Client: What is the target, and where does the binder sit?

Consultant: It is a Clostridium protein containing a proteinase inhibitor I42 chagasin domain. A 73-residue minibinder pairs its first strand with a strand near the target's C-terminus and lays its first helix alongside. All structures and binding effects here are predicted by computation, not measured.

Client: The target sequence is: MNISLEGNPIASCGWEYSTKTDGIINEDYDEYITNNNGLYGSGGIYTWKFLALKEGTTEITFRYSQPWEKEKVYEIKTYICTVDKELNIFIKEKYLVILLYI

The starting binder, our first baseline, is: SPVKVTIYEDDNGNDRVKVLFAEPGLSDKEKDRKIDAVIDIVVPILRRQGYKEATFIFIFPDGTIKTQLVQVN

In silico complex, binder last:
Amino acid sequence: MNISLEGNPIASCGWEYSTKTDGIINEDYDEYITNNNGLYGSGGIYTWKFLALKEGTTEITFRYSQPWEKEKVYEIKTYICTVDKELNIFIKEKYLVILLYI
Amino acid sequence: SPVKVTIYEDDNGNDRVKVLFAEPGLSDKEKDRKIDAVIDIVVPILRRQGYKEATFIFIFPDGTIKTQLVQVN
Repeated sequence: MNISLEGNPIASCGWEYSTKTDGIINEDYDEYITNNNGLYGSGGIYTWKFLALKEGTTEITFRYSQPWEKEKVYEIKTYICTVDKELNIFIKEKYLVILLYI
Repeated sequence: SPVKVTIYEDDNGNDRVKVLFAEPGLSDKEKDRKIDAVIDIVVPILRRQGYKEATFIFIFPDGTIKTQLVQVN
């Protein structure tokens, strides 16, 4: 099961995630693929692959922040993840939060 | 002044954007200007995410609530 998010690590920001309940899913790998069509600083796509470990329900919360200022989060995206008895993974976007200063 | 924007799907499957303003004491004209600014910032994000439209709900500290259907294209 894959989740992909746009981001730009050259703008000194990146995605990090946590799970509400451990032991339901685990990360297999992640990668970042740059968008070279635009120029340096144009961004790219983060992709995470998750594997099912156990039947249950968890939430996956992604936070987009600067590496030196983890407490200042610009975007929060939350997914509900359900694993059935046969270890099939079902995912639904719960919400996206954007924090602005205007 | 901070603004919290939450993009979600309501229980009926309709896309909603809740916009919570923290700044108190805004005049009606200042509220409208802040609303326009939020729409200008958020619409490109909605377009990137594939939305076609969403109902924006603007909530101010004095209890004022304004609602606007926004077309995304």

One mutant changes binder Val3 to Ala, Val5 to Leu and Gln49 to Gly. The strand valines touch target Ile98, Leu100 and Ile102, while helix residue Gln49 hydrogen-bonds to target Lys77. Is it an upgrade or a downgrade?

Consultant: A predicted downgrade, with no reliable bound arrangement. Altered strand packing or a helix loosened by glycine could be responsible, but the swaps cannot be separated.

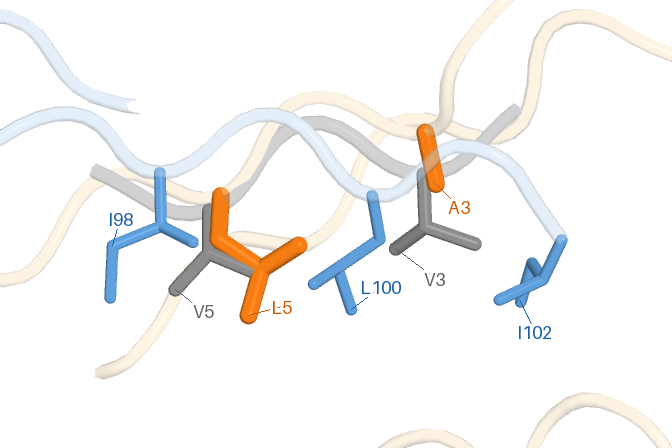
Binder Val5 to Leu and Val3 to Ala with target Ile98, Leu100 and Ile102; old side chains are gray, new ones orange and target residues blue. Throughout, dashed lines are the polar contacts of just the one model drawn; the text counts only contacts that most of the models share.

Client: Binder Val5 makes a backbone hydrogen bond with target Ile98 and nestles against it and Leu100. Does Val5 to Trp leave affinity intact?

Consultant: No, predicted affinity drops sharply, and no convincing complex forms. The indole is probably too bulky for this space.

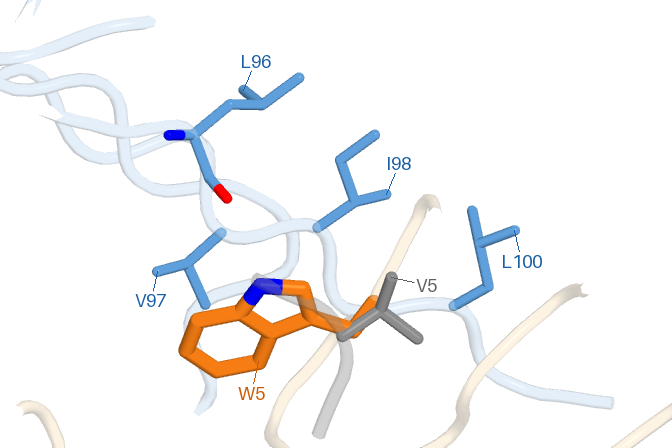
Binder Val5 to Trp beside target Leu96, Val97, Ile98 and Leu100.

Client: Take Thr6 to Arg in the strand, with Ile41 to Leu and Arg48 to Asn in the helix. The originals meet target Val97, Leu100 and Glu6 respectively, the last through a salt bridge. Is binding diminished?

Consultant: No, it is predicted to be about the same. Arg6 adds target Tyr95 and Leu41 adds target Ile102, but the salt bridge goes, as do hydrogen bonds to Ile102. Gains may offset losses, and the baseline stays.

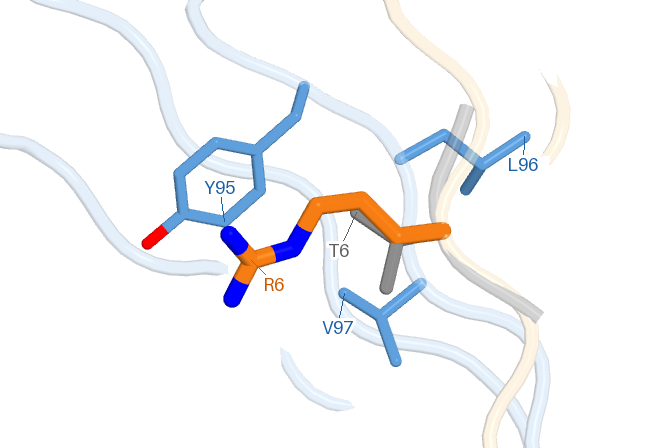
Binder Thr6 to Arg beside target Tyr95, Leu96 and Val97.

Client: Binder Val3 pairs with the backbone of target Leu100 and touches Ile102. Is Val3 to Arg an upgrade or a downgrade?

Consultant: A predicted upgrade, and it becomes the baseline. Arg3 keeps the backbone bond but leaves target Ile102, which binder Ile41 now touches. Binder Pro2 gains target Leu99, and binder Arg48 bonds to the backbone of target Glu6, while some other contacts lapse. The new side chain has no steady partner, so the benefit may be indirect.

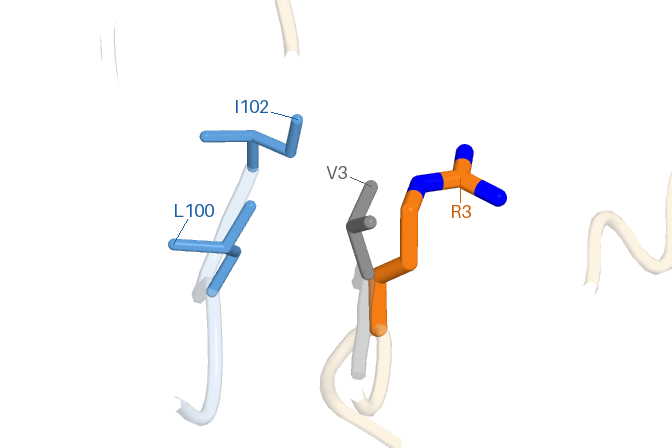
Binder Val3 to Arg beside target Leu100 and Ile102.

Client: Binder Arg47, on the helix, has no lasting contact with the target. Does Arg47 to Lys leave affinity intact?

Consultant: Yes, predicted affinity is intact. Lysine keeps the charge and likewise finds no partner. The swap is not carried forward.

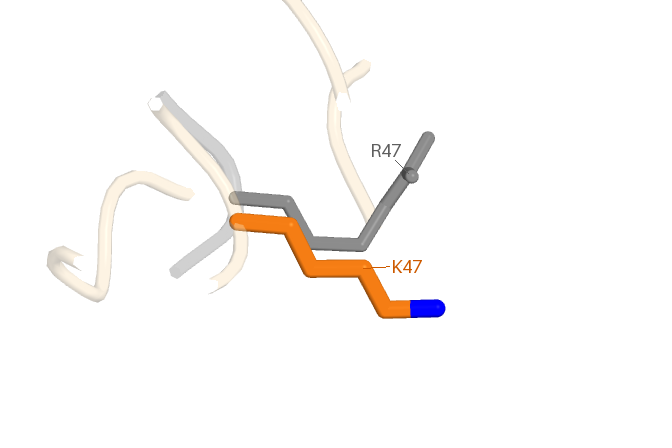
Binder Arg47 to Lys, with no target residue near enough to draw.

Client: Along that helix, Val38 grazes target Leu100, Ile41 touches target Leu100 and Ile102, and Ile45 rests on target Ile98. Is binding diminished by Val38 to Trp, Ile41 to Trp and Ile45 to Arg?

Consultant: Yes, greatly diminished in the prediction, which cannot place the binder reliably. Two large rings and a charge probably overload this hydrophobic patch.

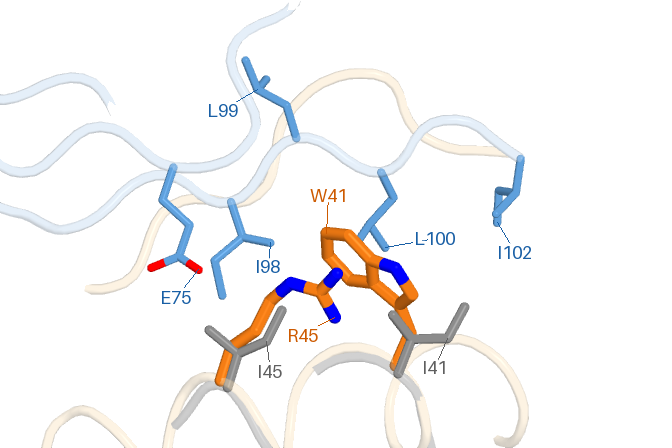
Binder Ile41 to Trp and Ile45 to Arg, overlaid on the baseline pose, with target Glu75, Ile98, Leu100 and Ile102.

Client: What about Lys4 to Glu, Val5 to Glu and Ile7 to Pro? Lys4 touches target Val97 and Leu99, while Val5 and Ile7 pair with target Ile98 and Leu96. Upgrade or downgrade?

Consultant: A large predicted downgrade, with no dependable complex. Proline lacks the backbone NH used in strand pairing, and glutamate is costly to bury among hydrophobic residues. Either could undo the pairing.

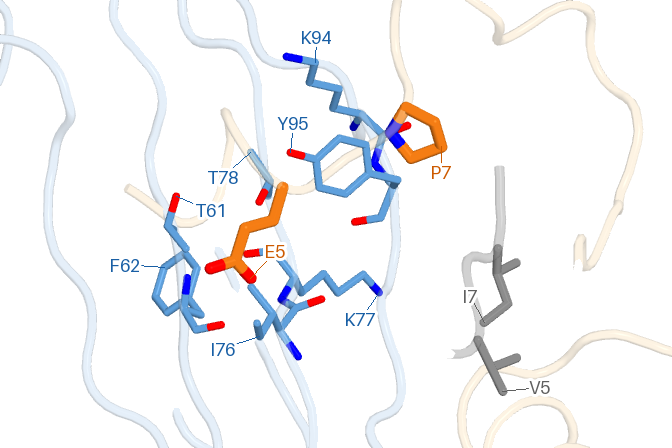
Binder Ile7 to Pro and Val5 to Glu, overlaid on the baseline pose, with target residues including Lys77, Lys94 and Tyr95.

Client: Does Ile45 to Lys alone, where the helix meets target Ile98, leave affinity intact?

Consultant: Yes, computed affinity holds, and the baseline stays. Lys45 still touches Ile98, plausibly through its hydrocarbon stem, though binder Ile41 loses target Ile102 and binder Arg48 loses contacts with target Glu6.

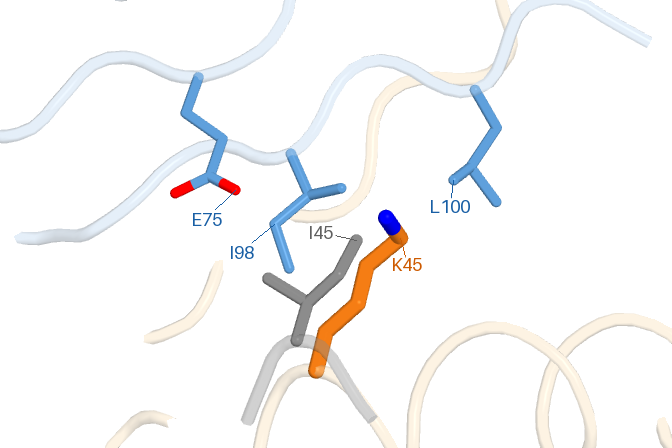
Binder Ile45 to Lys beside target Glu75, Ile98 and Leu100.

Client: With binder Arg3 in place, Val5 still lies against target Ile98 and Leu100. Is binding diminished by Val5 to Trp here?

Consultant: Yes, predicted binding is severely diminished, again without a credible complex. That supports a size limit at this position.

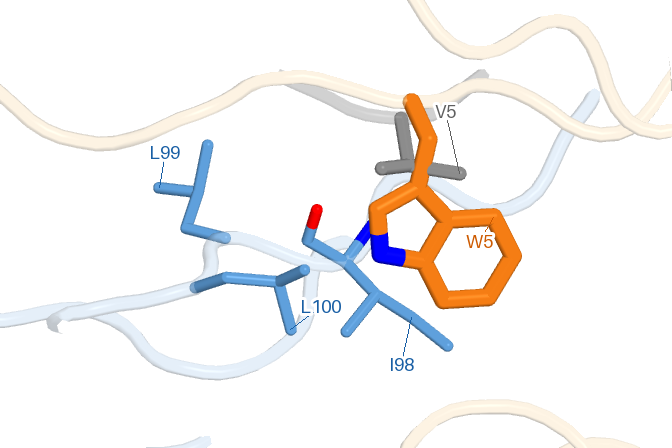
Binder Val5 to Trp beside target Ile98, Leu99 and Leu100.

Client: Consider Lys4 to Val, Gln49 to His and Leu69 to Phe. Lys4 touches target Val97 and Leu99, Gln49 now hydrogen-bonds to target Glu75, and Leu69, on the binder's fourth strand, has no steady target contact. Upgrade or downgrade?

Consultant: A large predicted upgrade, and all three enter the baseline. His49 keeps the Glu75 bond and adds packing against target Trp15 and Leu96. Val4 retains only target Leu99, and Phe69 stays unengaged. The histidine ring looks the likeliest contributor, though this mutant does not isolate it.

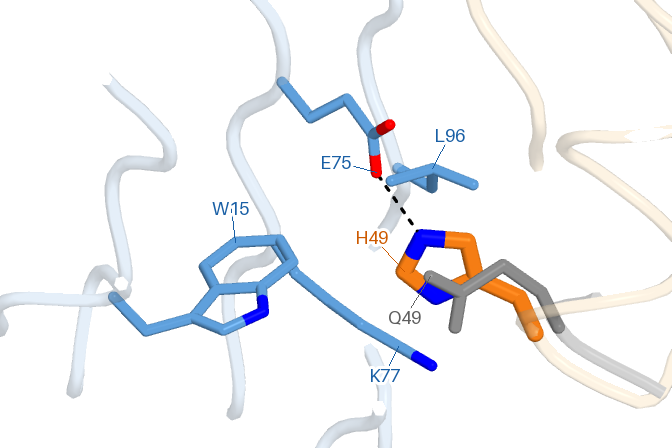
Binder Gln49 to His among target Trp15, Glu75, Lys77 and Leu96.

Client: Binder loop residue Pro2 touches target Leu99 and Tyr101, Ile7 touches target Leu96 and Ile98, and Arg48 leans on target Glu6 while salt-bridging Glu75. Do Pro2 to Leu, Ile7 to Val and Arg48 to Lys leave affinity intact?

Consultant: Yes, modelled affinity is intact, so the baseline stands. Leu2 and Lys48 keep the same partners. Val7 loses target Ile98, while the binder's N-terminal end picks up target Ile102. Preserving hydrophobicity and charge seems to suffice.

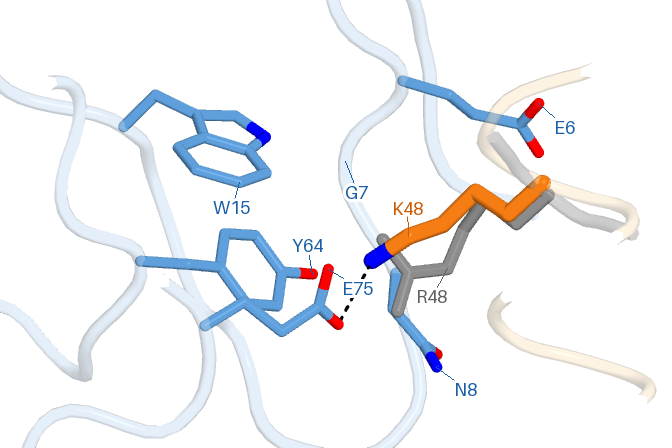
Binder Arg48 to Lys near target Glu6, Trp15, Tyr64 and Glu75.

Client: Is binding diminished by Arg48 to Glu, at that same contact with target Glu6 and Glu75?

Consultant: Yes, predicted binding is diminished. Glu48 still touches Glu6, but the salt bridge is gone, and its negative charge sits near both target glutamates. Repulsion is a likely cause.

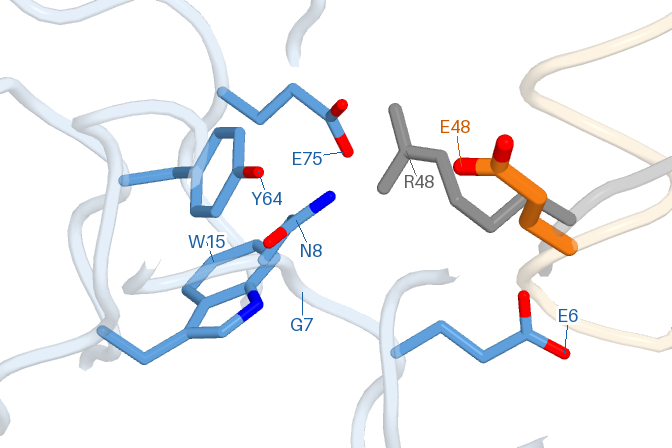
Binder Arg48 to Glu near target Glu6, Trp15, Tyr64 and Glu75.

Client: Another mutant has Ile7 to Asn, Ile45 to Leu and Tyr51 to Glu. Both isoleucines touch target Ile98, Ile7 also pairs with target Leu96, and loop residue Tyr51 brushes target Glu93 and Leu96. Upgrade or downgrade?

Consultant: A steep predicted downgrade, leaving the binder's placement uncertain. Polar groups around target Leu96 plausibly spoil the hydrophobic packing, but no single swap can be blamed.

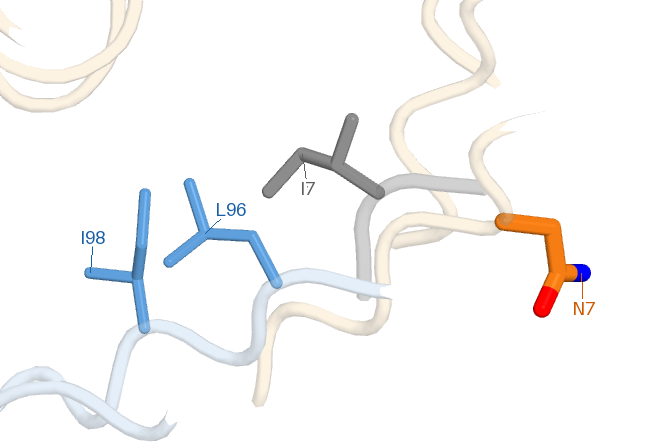
Binder Ile7 to Asn, overlaid on the baseline pose, with target Leu96 and Ile98.

Client: On the binder's strand, Arg3 and Val5 pair with target Leu100 and Ile98, and Glu9 salt-bridges target Lys92. Do Arg3 to Leu, Val5 to Ile and Glu9 to Ala leave affinity intact?

Consultant: Yes, expected affinity is intact, and none is adopted. Leu3 adds side-chain contact with Leu100, Ile5 keeps valine's contacts, and Ala9 gives up the salt bridge. That bridge may be dispensable, or offset by the added packing.

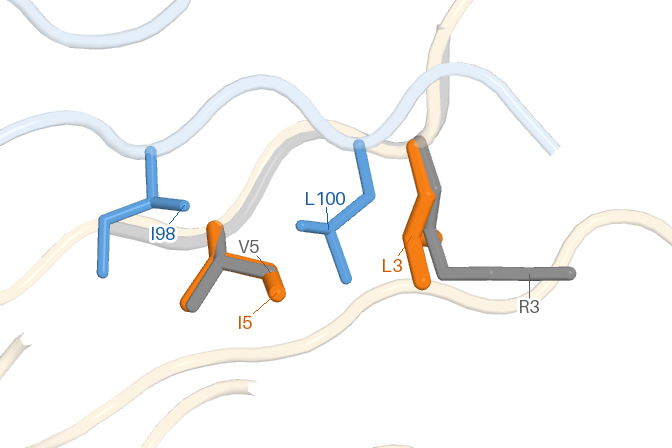
Binder Val5 to Ile and Arg3 to Leu beside target Ile98 and Leu100.

Client: Suppose those pairing positions get Arg3 to Gly and Val5 to Ile, along with His49 to Phe at the contact with target Trp15, Leu96 and Glu75. Is binding diminished?

Consultant: Yes, heavily diminished in the prediction. Phe49 touches all three but cannot hydrogen-bond to Glu75. The strand's backbone bonds persist, though Ile5 loses its packing against target Ile98. Since Ile5 is tolerated in the previous mutant, the missing hydrogen bond and glycine's flexibility are likelier causes.

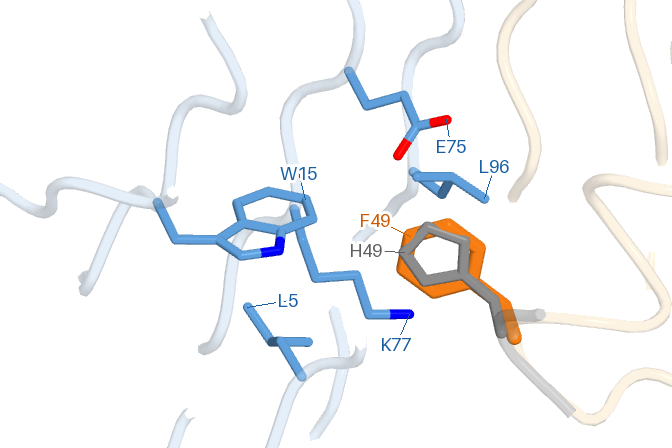
Binder His49 to Phe among target Trp15, Glu75, Lys77 and Leu96.

Client: Binder Pro2 rests on target Leu99 and Tyr101, Val4 also meets Leu99, and Arg48 engages target Glu6 and Glu75. Is the mutant with Pro2 to Ala, Val4 to Met and Arg48 to Val an upgrade or a downgrade?

Consultant: A predicted downgrade. Ala2 keeps proline's partners and Met4 adds target Val97, but Val48 only touches Glu6. Losing the salt bridge to Glu75 may be the cost, though the other swaps could contribute.

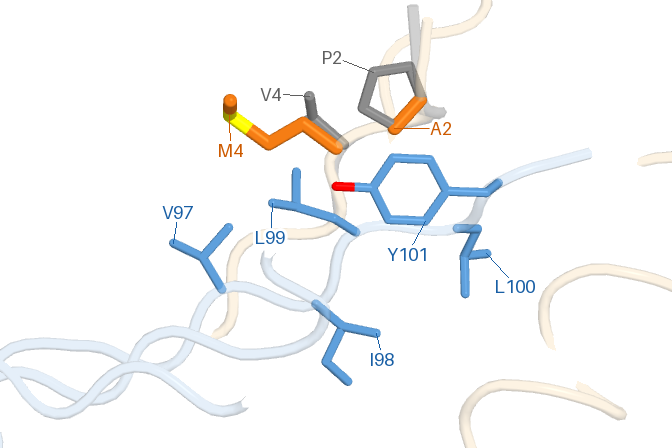
Binder Pro2 to Ala and Val4 to Met beside target Val97, Leu99 and Tyr101.

Client: Binder His49 lies against target Trp15 and Leu96 and hydrogen-bonds to Glu75. Does His49 to Gln alone leave affinity intact?

Consultant: No, predicted affinity drops steeply. Gln49 hydrogen-bonds to target Glu75 and Lys77 and touches Leu96, but loses Trp15. This isolates histidine's importance and suggests that hydrogen bonds cannot replace its ring packing.

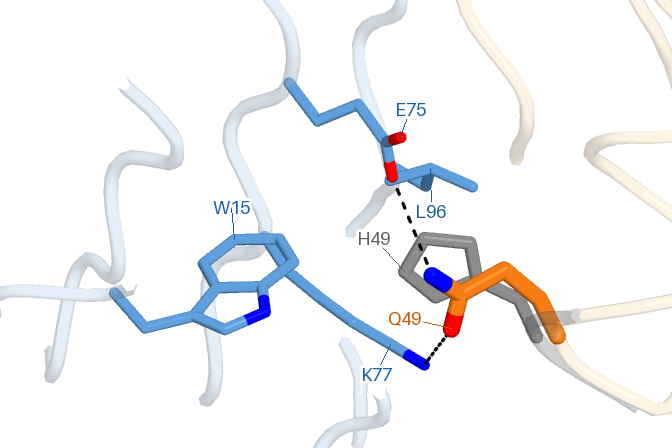
Binder His49 to Gln among target Trp15, Glu75, Lys77 and Leu96.

Client: Which design comes out best overall?

Consultant: The baseline carrying Val3 to Arg, Lys4 to Val, Gln49 to His and Leu69 to Phe. It is predicted to bind far better than the start, with a confidently modelled interface.

Its sequence is: SPRVVTIYEDDNGNDRVKVLFAEPGLSDKEKDRKIDAVIDIVVPILRRHGYKEATFIFIFPDGTIKTQFVQVN

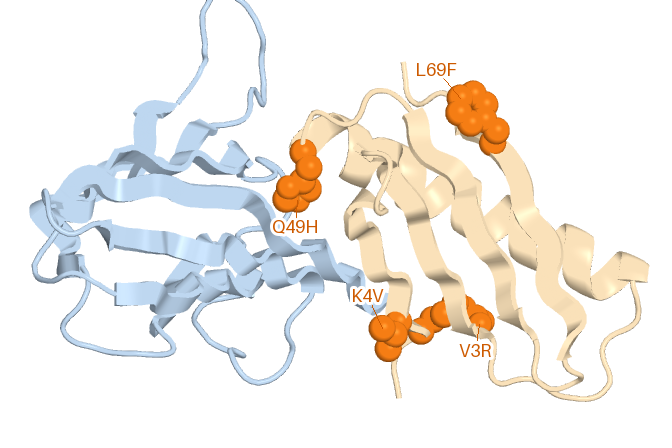
The whole final complex, with the target pale blue, the binder pale orange and side chains that differ from the start as orange spheres.

Client: So what does this target want from a binder?

Consultant: The predictions favor a strand whose positions 3, 5 and 7 pair with the backbone of target Leu100, Ile98 and Leu96. Valine or isoleucine suits 5 and 7, arginine or leucine suits 3, and nonpolar residues at 2 and 4 cover target Leu99.

On the helix, they favor histidine at 49, which both packs against target Trp15 and hydrogen-bonds to Glu75, and a positive charge at 48, near target Glu6 and Glu75. Isoleucine or leucine at 41 covers target Leu100, while isoleucine or lysine at 45 covers target Ile98.

They disfavor tryptophan at 5, glutamate at 48 and glutamine at 49. Combined swaps also warn, less specifically, against glycine or proline in the pairing strand, polar side chains at 5 and 7, and bulky rings at 38 and 41.